The target is the hydrogenase maturation protease from a Hadesarchaea archaeon.

Target sequence: MNKSKLVIGMGNTLLKDEGVGVRCVEYLRSSGLNEGIKLVDGATLGFDLLEEMKGFEKVVIVDAVDMGKEPGYIAGFDAEQILSLSSGKKFSLHEIGLVDVIQVGKRIGYNFSNVRIVGIQPSEVSLGDSLSETVTKKLPALAERVLKEINNQKGE

Starting minibinder: VDYERILRRIVKPEDLEDEAARRSPRQFMRALRRADAPEELAEELFAPLRDRLRERARAWRALVGGQ

Predicted complex (target, then binder):
Amino acid sequence: MNKSKLVIGMGNTLLKDEGVGVRCVEYLRSSGLNEGIKLVDGATLGFDLLEEMKGFEKVVIVDAVDMGKEPGYIAGFDAEQILSLSSGKKFSLHEIGLVDVIQVGKRIGYNFSNVRIVGIQPSEVSLGDSLSETVTKKLPALAERVLKEINNQKGE
Amino acid sequence: VDYERILRRIVKPEDLEDEAARRSPRQFMRALRRADAPEELAEELFAPLRDRLRERARAWRALVGGQ
Repeated sequence: MNKSKLVIGMGNTLLKDEGVGVRCVEYLRSSGLNEGIKLVDGATLGFDLLEEMKGFEKVVIVDAVDMGKEPGYIAGFDAEQILSLSSGKKFSLHEIGLVDVIQVGKRIGYNFSNVRIVGIQPSEVSLGDSLSETVTKKLPALAERVLKEINNQKGE
Repeated sequence: VDYERILRRIVKPEDLEDEAARRSPRQFMRALRRADAPEELAEELFAPLRDRLRERARAWRALVGGQ
């Protein structure tokens, strides 16, 4: 059966909370909460994300997002909203980040209207292969929000 | 369009010293080829890619160097 729904976890699992997108996908897979959904570990995708998204009716990307909120805060965004959040940040610790992929993708003709981003405010971004306690405790809530977004019908 | 020629002109060999740095330009070229991007657009996009790679390398070095 071809799946029409894609969830991609982005991030860097060597940088504690920067790996939360990947950890969320692992959580969904291990919990069996992915019926009808293709789950992808996007840690090394970079610009290959654009090809990975082809053919899906709905895409949710999960990532750590610095929103200026309390650690563990969860919110959903469309692609334009993610682009507007990038102002004033010091640096990105991803090799090529989601913002880079969206910016380039739009310039070369990709459409992001079927893409939602579920972000969580990181607590700790430092060398380490495990999430902070704060973000770890939020994994169930993050996964629930991802499932809400990917199962959301066209409700524009 | 010869995207590899454009890459070599804009991104210097020293910018491609590790595997992560080499991975992103290859992925980028694949995306451009699949989109059949015109040469002028490809040239316009490679310089920001180079700058992003350098920026991330500096951030990574600062993070690991802070051990």

All structures and binding outcomes here come from computation, and none has been measured.

## Design 1: p.Arg23Asn + p.Leu63Thr

In the starting binder, our first working design, Arg23 rests against target Thr44 and Leu63 against target Leu127. With both mutated, predicted binding is reduced, and neither change is kept. Thr63 still reaches target Leu127, but Asn23 has no lasting partner. Shorter, polar side chains may cover these spots less well.

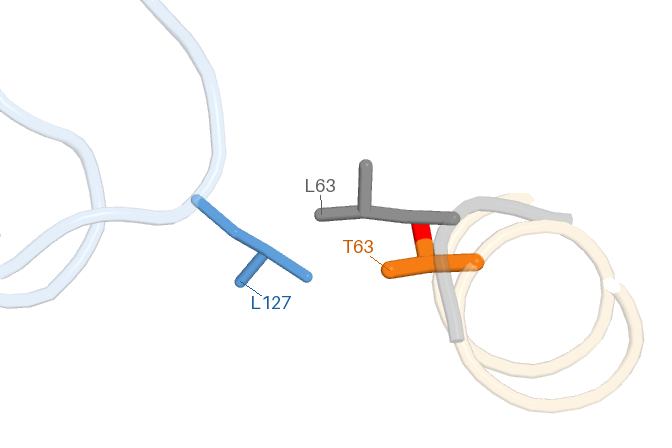
p.Leu63Thr beside target Leu127, with the old binder overlaid on the new pose (old side chain gray, new orange, target blue). The close-ups each come from a single predicted structure, whose polar contacts are dashed; the text follows the consensus of the predictions, so the two can differ.

## Design 2: p.Leu45Val

Binder Leu45, in helix 4, lies against target Arg107. Valine is predicted to diminish binding sharply, so leucine stays. No reliable bound arrangement emerges. Being shorter and branched near the backbone, valine may weaken both the packing and the helix.

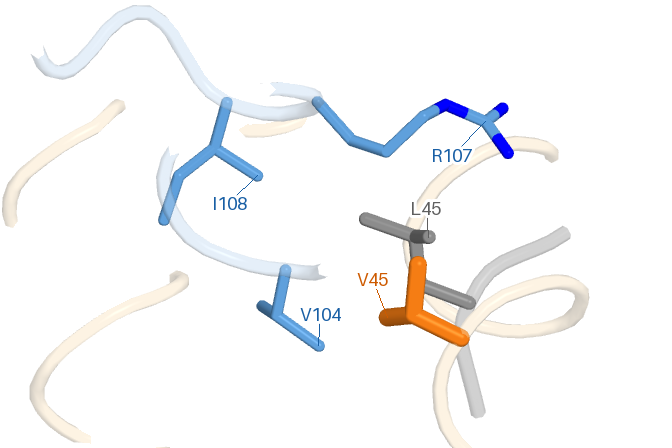
p.Leu45Val near target Val104, Arg107 and Ile108.

## Design 3: p.Met29Leu + p.Arg56Leu

Binder Met29 has no consistent target contact, while binder Arg56 leans on target Glu95. The predicted effect is negative, and the pair is dropped. The binder's placement becomes uncertain, so contacts cannot say which mutation is responsible.

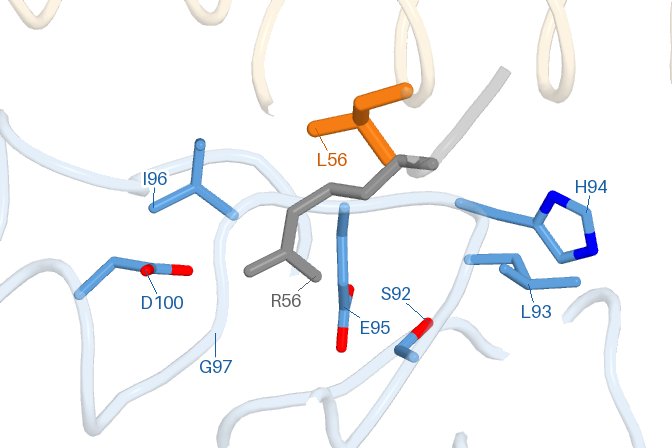
p.Arg56Leu beside target residues Ser92 through Gly97 and Asp100.

## Design 4: p.Phe28Leu + p.Arg56Leu

The same replacement of binder Arg56, next to target Glu95, now accompanies one at binder Phe28, which touches target Phe47 and Val104. Predicted binding is greatly reduced, and the working design stands. There is no dependable complex to inspect, but reshaping two contact sites together may be too disruptive.

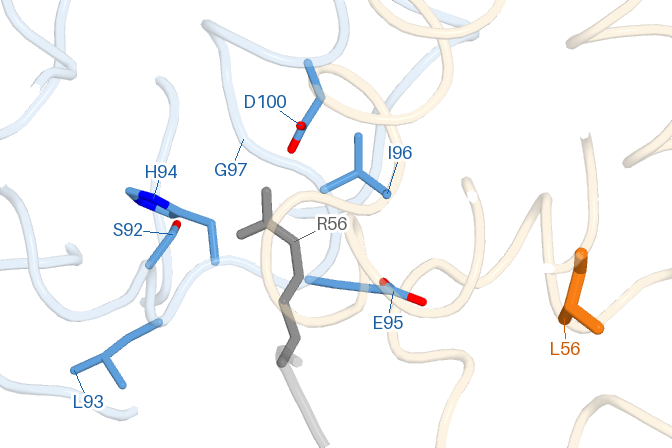
p.Arg56Leu overlaid on the earlier pose, near target His94, Glu95 and Ile96.

## Design 5: p.Leu45Pro

Proline replaces binder Leu45, the neighbor of target Arg107. The predicted effect is strongly negative, so leucine remains. The binder finds no convincing position, plausibly because proline lacks a backbone hydrogen-bond donor and distorts helix 4.

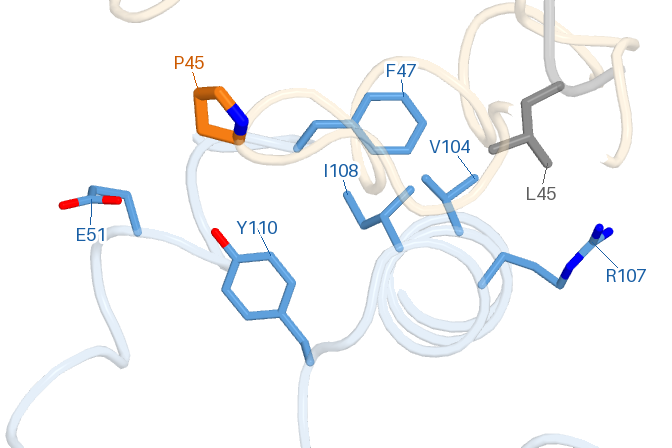
p.Leu45Pro superimposed on the earlier pose, near target Phe47, Val104 and Arg107.

## Design 6: p.Asp36Gly

Binder Asp36 sits in the loop between helices 3 and 4, without a regular target partner. Glycine is predicted to diminish binding greatly and is discarded. Docking becomes uncertain, which no direct contact explains. A more flexible loop might let the two helices slip out of alignment.

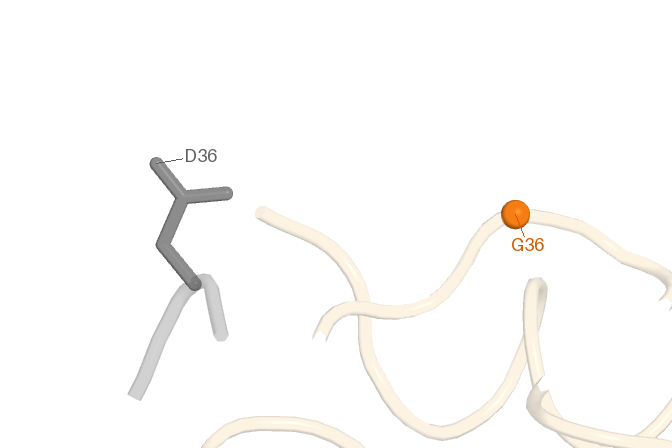
p.Asp36Gly overlaid on the earlier pose, with no target residue close enough to draw.

## Design 7: p.Ser24Lys + p.Leu49Ile

Binder Ser24 hydrogen-bonds to target Glu95, and binder Leu49 touches target Ile96. Predicted binding is reduced, so both originals stay.

Lys24 lies against target Glu95 without the hydrogen bond, and Ile49 shifts to target Phe47 and Val104. Binder Trp60 picks up target Leu14, while binder Arg56 loses target Glu95. The new packing may not repay the interactions lost.

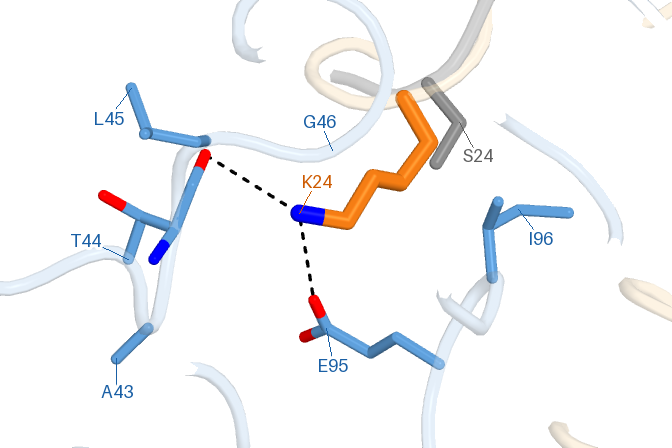
p.Ser24Lys near target Thr44, Glu95 and Ile96.

## Design 8: p.Ala20Leu + p.Leu41Phe

Binder Ala20 only grazes target Glu95, and binder Leu41 meets target Arg107. Enlarging both has a strongly negative predicted effect, and neither mutation carries forward. Crowding is a possible cause, though the modelled complex is too uncertain to show it.

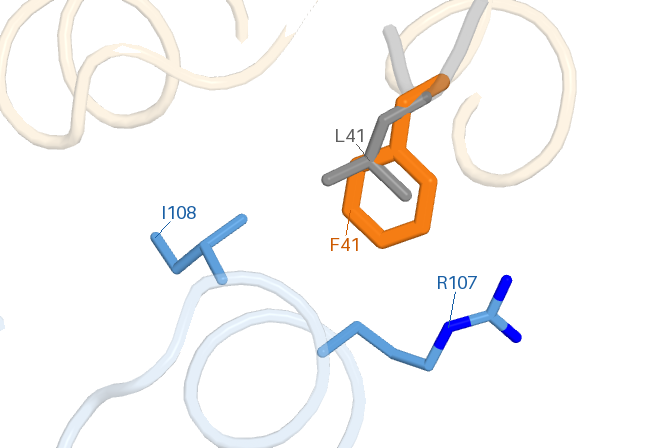
p.Leu41Phe beside target Arg107 and Ile108.

## Design 9: p.Phe28Ile + p.Leu41Trp

Binder Phe28 covers target Phe47 and Val104, while binder Leu41 adjoins target Arg107. These replacements are predicted to diminish binding severely and are set aside. No trustworthy binding mode remains. Tryptophan may be too bulky, isoleucine may have an unsuitable shape, or both.

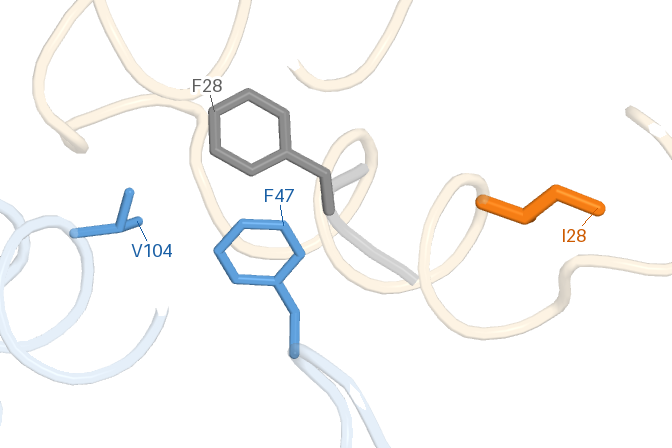
p.Phe28Ile superimposed on the earlier pose, beside target Phe47 and Val104.

## Design 10: p.Glu44Gln + p.Arg56Ser

Binder Glu44 forms a salt bridge with target Arg107, and binder Arg56 contacts target Glu95. Predicted binding is much reduced, leaving the working design as it is. The new contacts cannot be read reliably, but glutamine cannot keep the charge pair and serine offers little packing surface, so either could contribute.

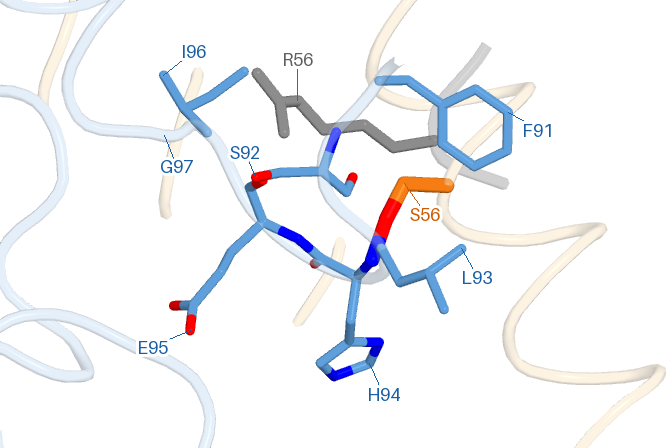
p.Arg56Ser beside target residues Phe91 through Gly97.

## Design 11: p.Arg34Met + p.Glu44Leu

Binder Arg34 and Glu44 make salt bridges with target Glu51 and Arg107, respectively. The predicted effect of making both hydrophobic is strongly negative, so the charges stay. The binder has no well-defined placement, suggesting that one or both bridges help orient it.

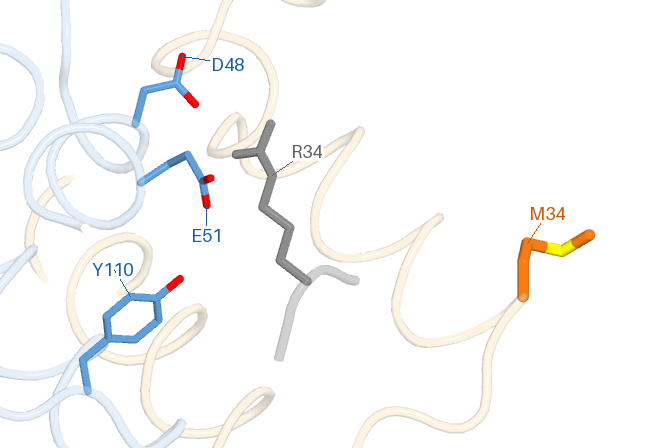
p.Arg34Met overlaid on the earlier pose, near target Asp48, Glu51 and Tyr110.

## Design 12: p.Arg26Glu + p.Phe28Leu

In binder helix 3, Arg26 has no persistent target contact, while Phe28 sits on target Phe47 and Val104. Predicted binding is greatly improved, and this becomes the working design.

Leu28 keeps both hydrophobic partners, Glu26 stays off the interface, and binder Gln27 gains contact with target Gly46. Leucine may let the helix settle differently, while glutamate may ease repulsion in an arginine-rich stretch. Neither earns the credit alone, and the same p.Phe28Leu fares poorly alongside p.Arg56Leu.

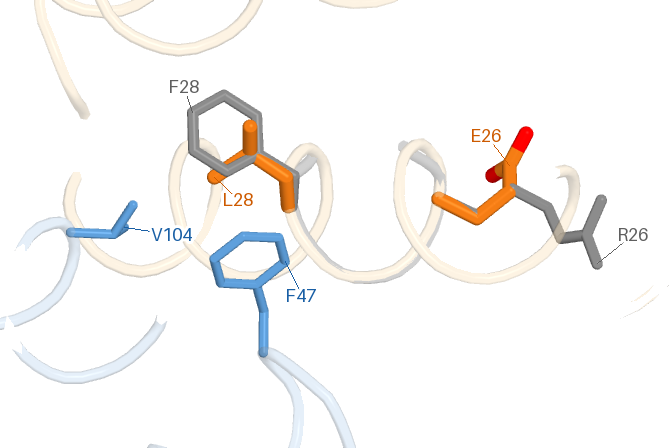
p.Arg26Glu + p.Phe28Leu with target Phe47 and Val104.

## Design 13: p.Pro25Ala + p.Val64Thr

Binder Pro25 does not steadily engage the target, and binder Val64 just brushes target Leu127. The pair is predicted to boost binding and joins the working design. Contacts at both positions stay the same, so they do not explain the gain. Alanine might steady helix 3, or threonine might suit a partly exposed site.

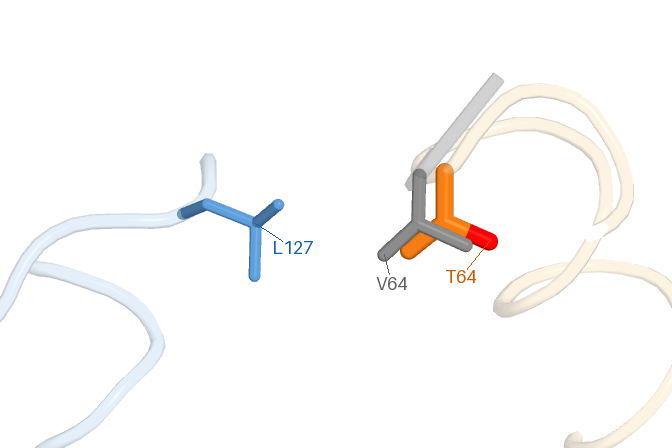
p.Val64Thr beside target Leu127.

## Design 14: p.Arg56Ile

Binder Arg56, which lies against target Glu95, now changes alone. The predicted effect is positive, and isoleucine is carried forward.

Ile56 touches target His94, Glu95 and Ile96. Binder Leu41 gains target Ile108, binder Leu49 gains target Phe47, and binder Arg52 hydrogen-bonds to the backbone of target Glu95, although binder Arg23 loses a salt bridge to that glutamate. Compact isoleucine probably seats helix 4 more snugly against this target loop. Leucine and serine appear here only in double mutants of an earlier design, so they offer no clean comparison.

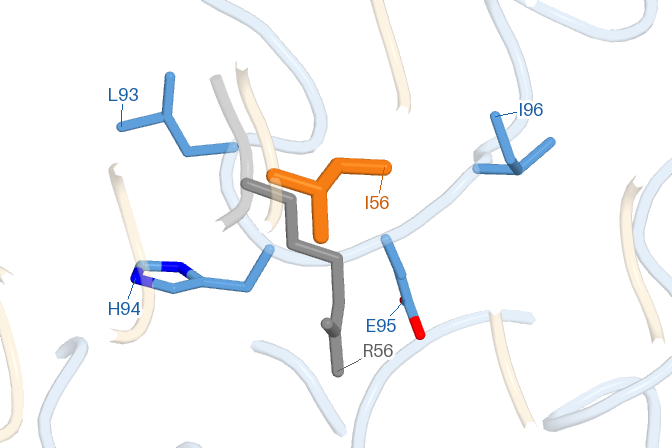
p.Arg56Ile with target Leu93, His94, Glu95 and Ile96.

## Design 15: p.Leu28Gly + p.Ala35Pro

Binder Leu28 contacts target Phe47 and Val104, and binder Ala35 touches target Ile108. Predicted binding is sharply reduced, and both mutations are dropped. No credible complex is found. Glycine removes a hydrophobic side chain, and either replacement could destabilize helix 3.

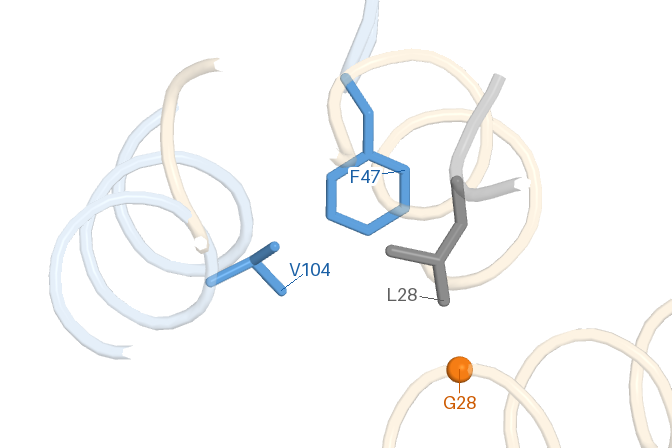
p.Leu28Gly superimposed on the earlier pose, beside target Phe47 and Val104.

## Design 16: p.Met29Leu

Binder Met29, which lacks a stable target partner, is mutated by itself. Predicted binding is essentially unchanged, so methionine stays. Leu29 makes no lasting contact either. This points toward p.Arg56Leu as the liability in design 3, though the surrounding sequence now differs.

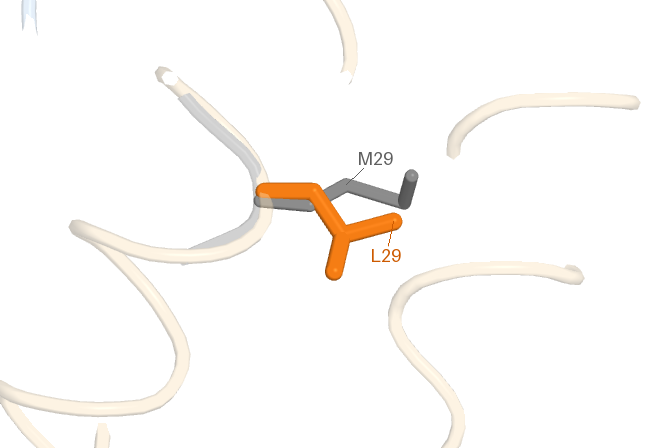
p.Met29Leu, with no target residue near enough to show.

## What the predictions favor

Design 14 is the best overall, with predicted binding greatly improved over the start and a confidently modelled interface. It carries p.Pro25Ala + p.Arg26Glu + p.Phe28Leu + p.Arg56Ile + p.Val64Thr.

Final sequence: VDYERILRRIVKPEDLEDEAARRSAEQLMRALRRADAPEELAEELFAPLRDRLREIARAWRALTGGQ

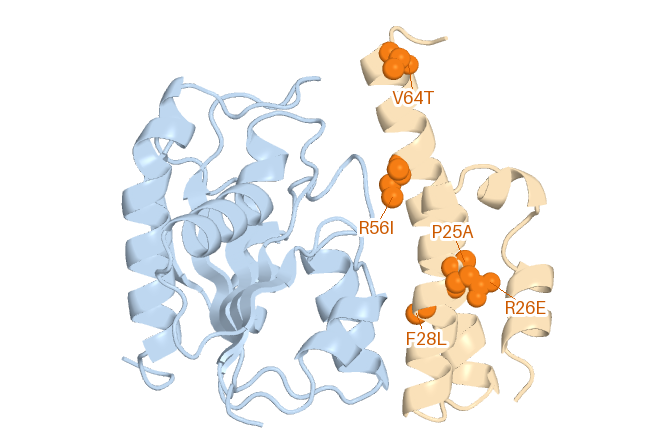
The final complex, with the target pale blue, the binder pale orange and side chains that differ from the start as orange spheres.

The predictions favor a center of aliphatic side chains: binder Leu28, Ala35, Leu41, Leu45 and Leu49 cover the patch formed by target Phe47, Val104, Arg107 and Ile108. Farther along, hydrophobic binder residues Ile56, Ala59, Trp60 and Leu63 gather around target His94, with the last two also reaching target Leu127.

They also favor matched charges around that center, pairing binder Arg30, Arg34, Glu44 and Arg52 with target Asp48, Glu51, Arg107 and Asp100, respectively. Binder Gln27, Arg52 and Trp60 add hydrogen bonds to the target backbone.

Avoid valine or proline at binder position 45 and glycine at loop position 36. With less certainty, because these mutations come in pairs, the predictions also argue against aromatic bulk at binder position 41, neutralizing Arg34 or Glu44, and putting glycine at 28 or proline at 35.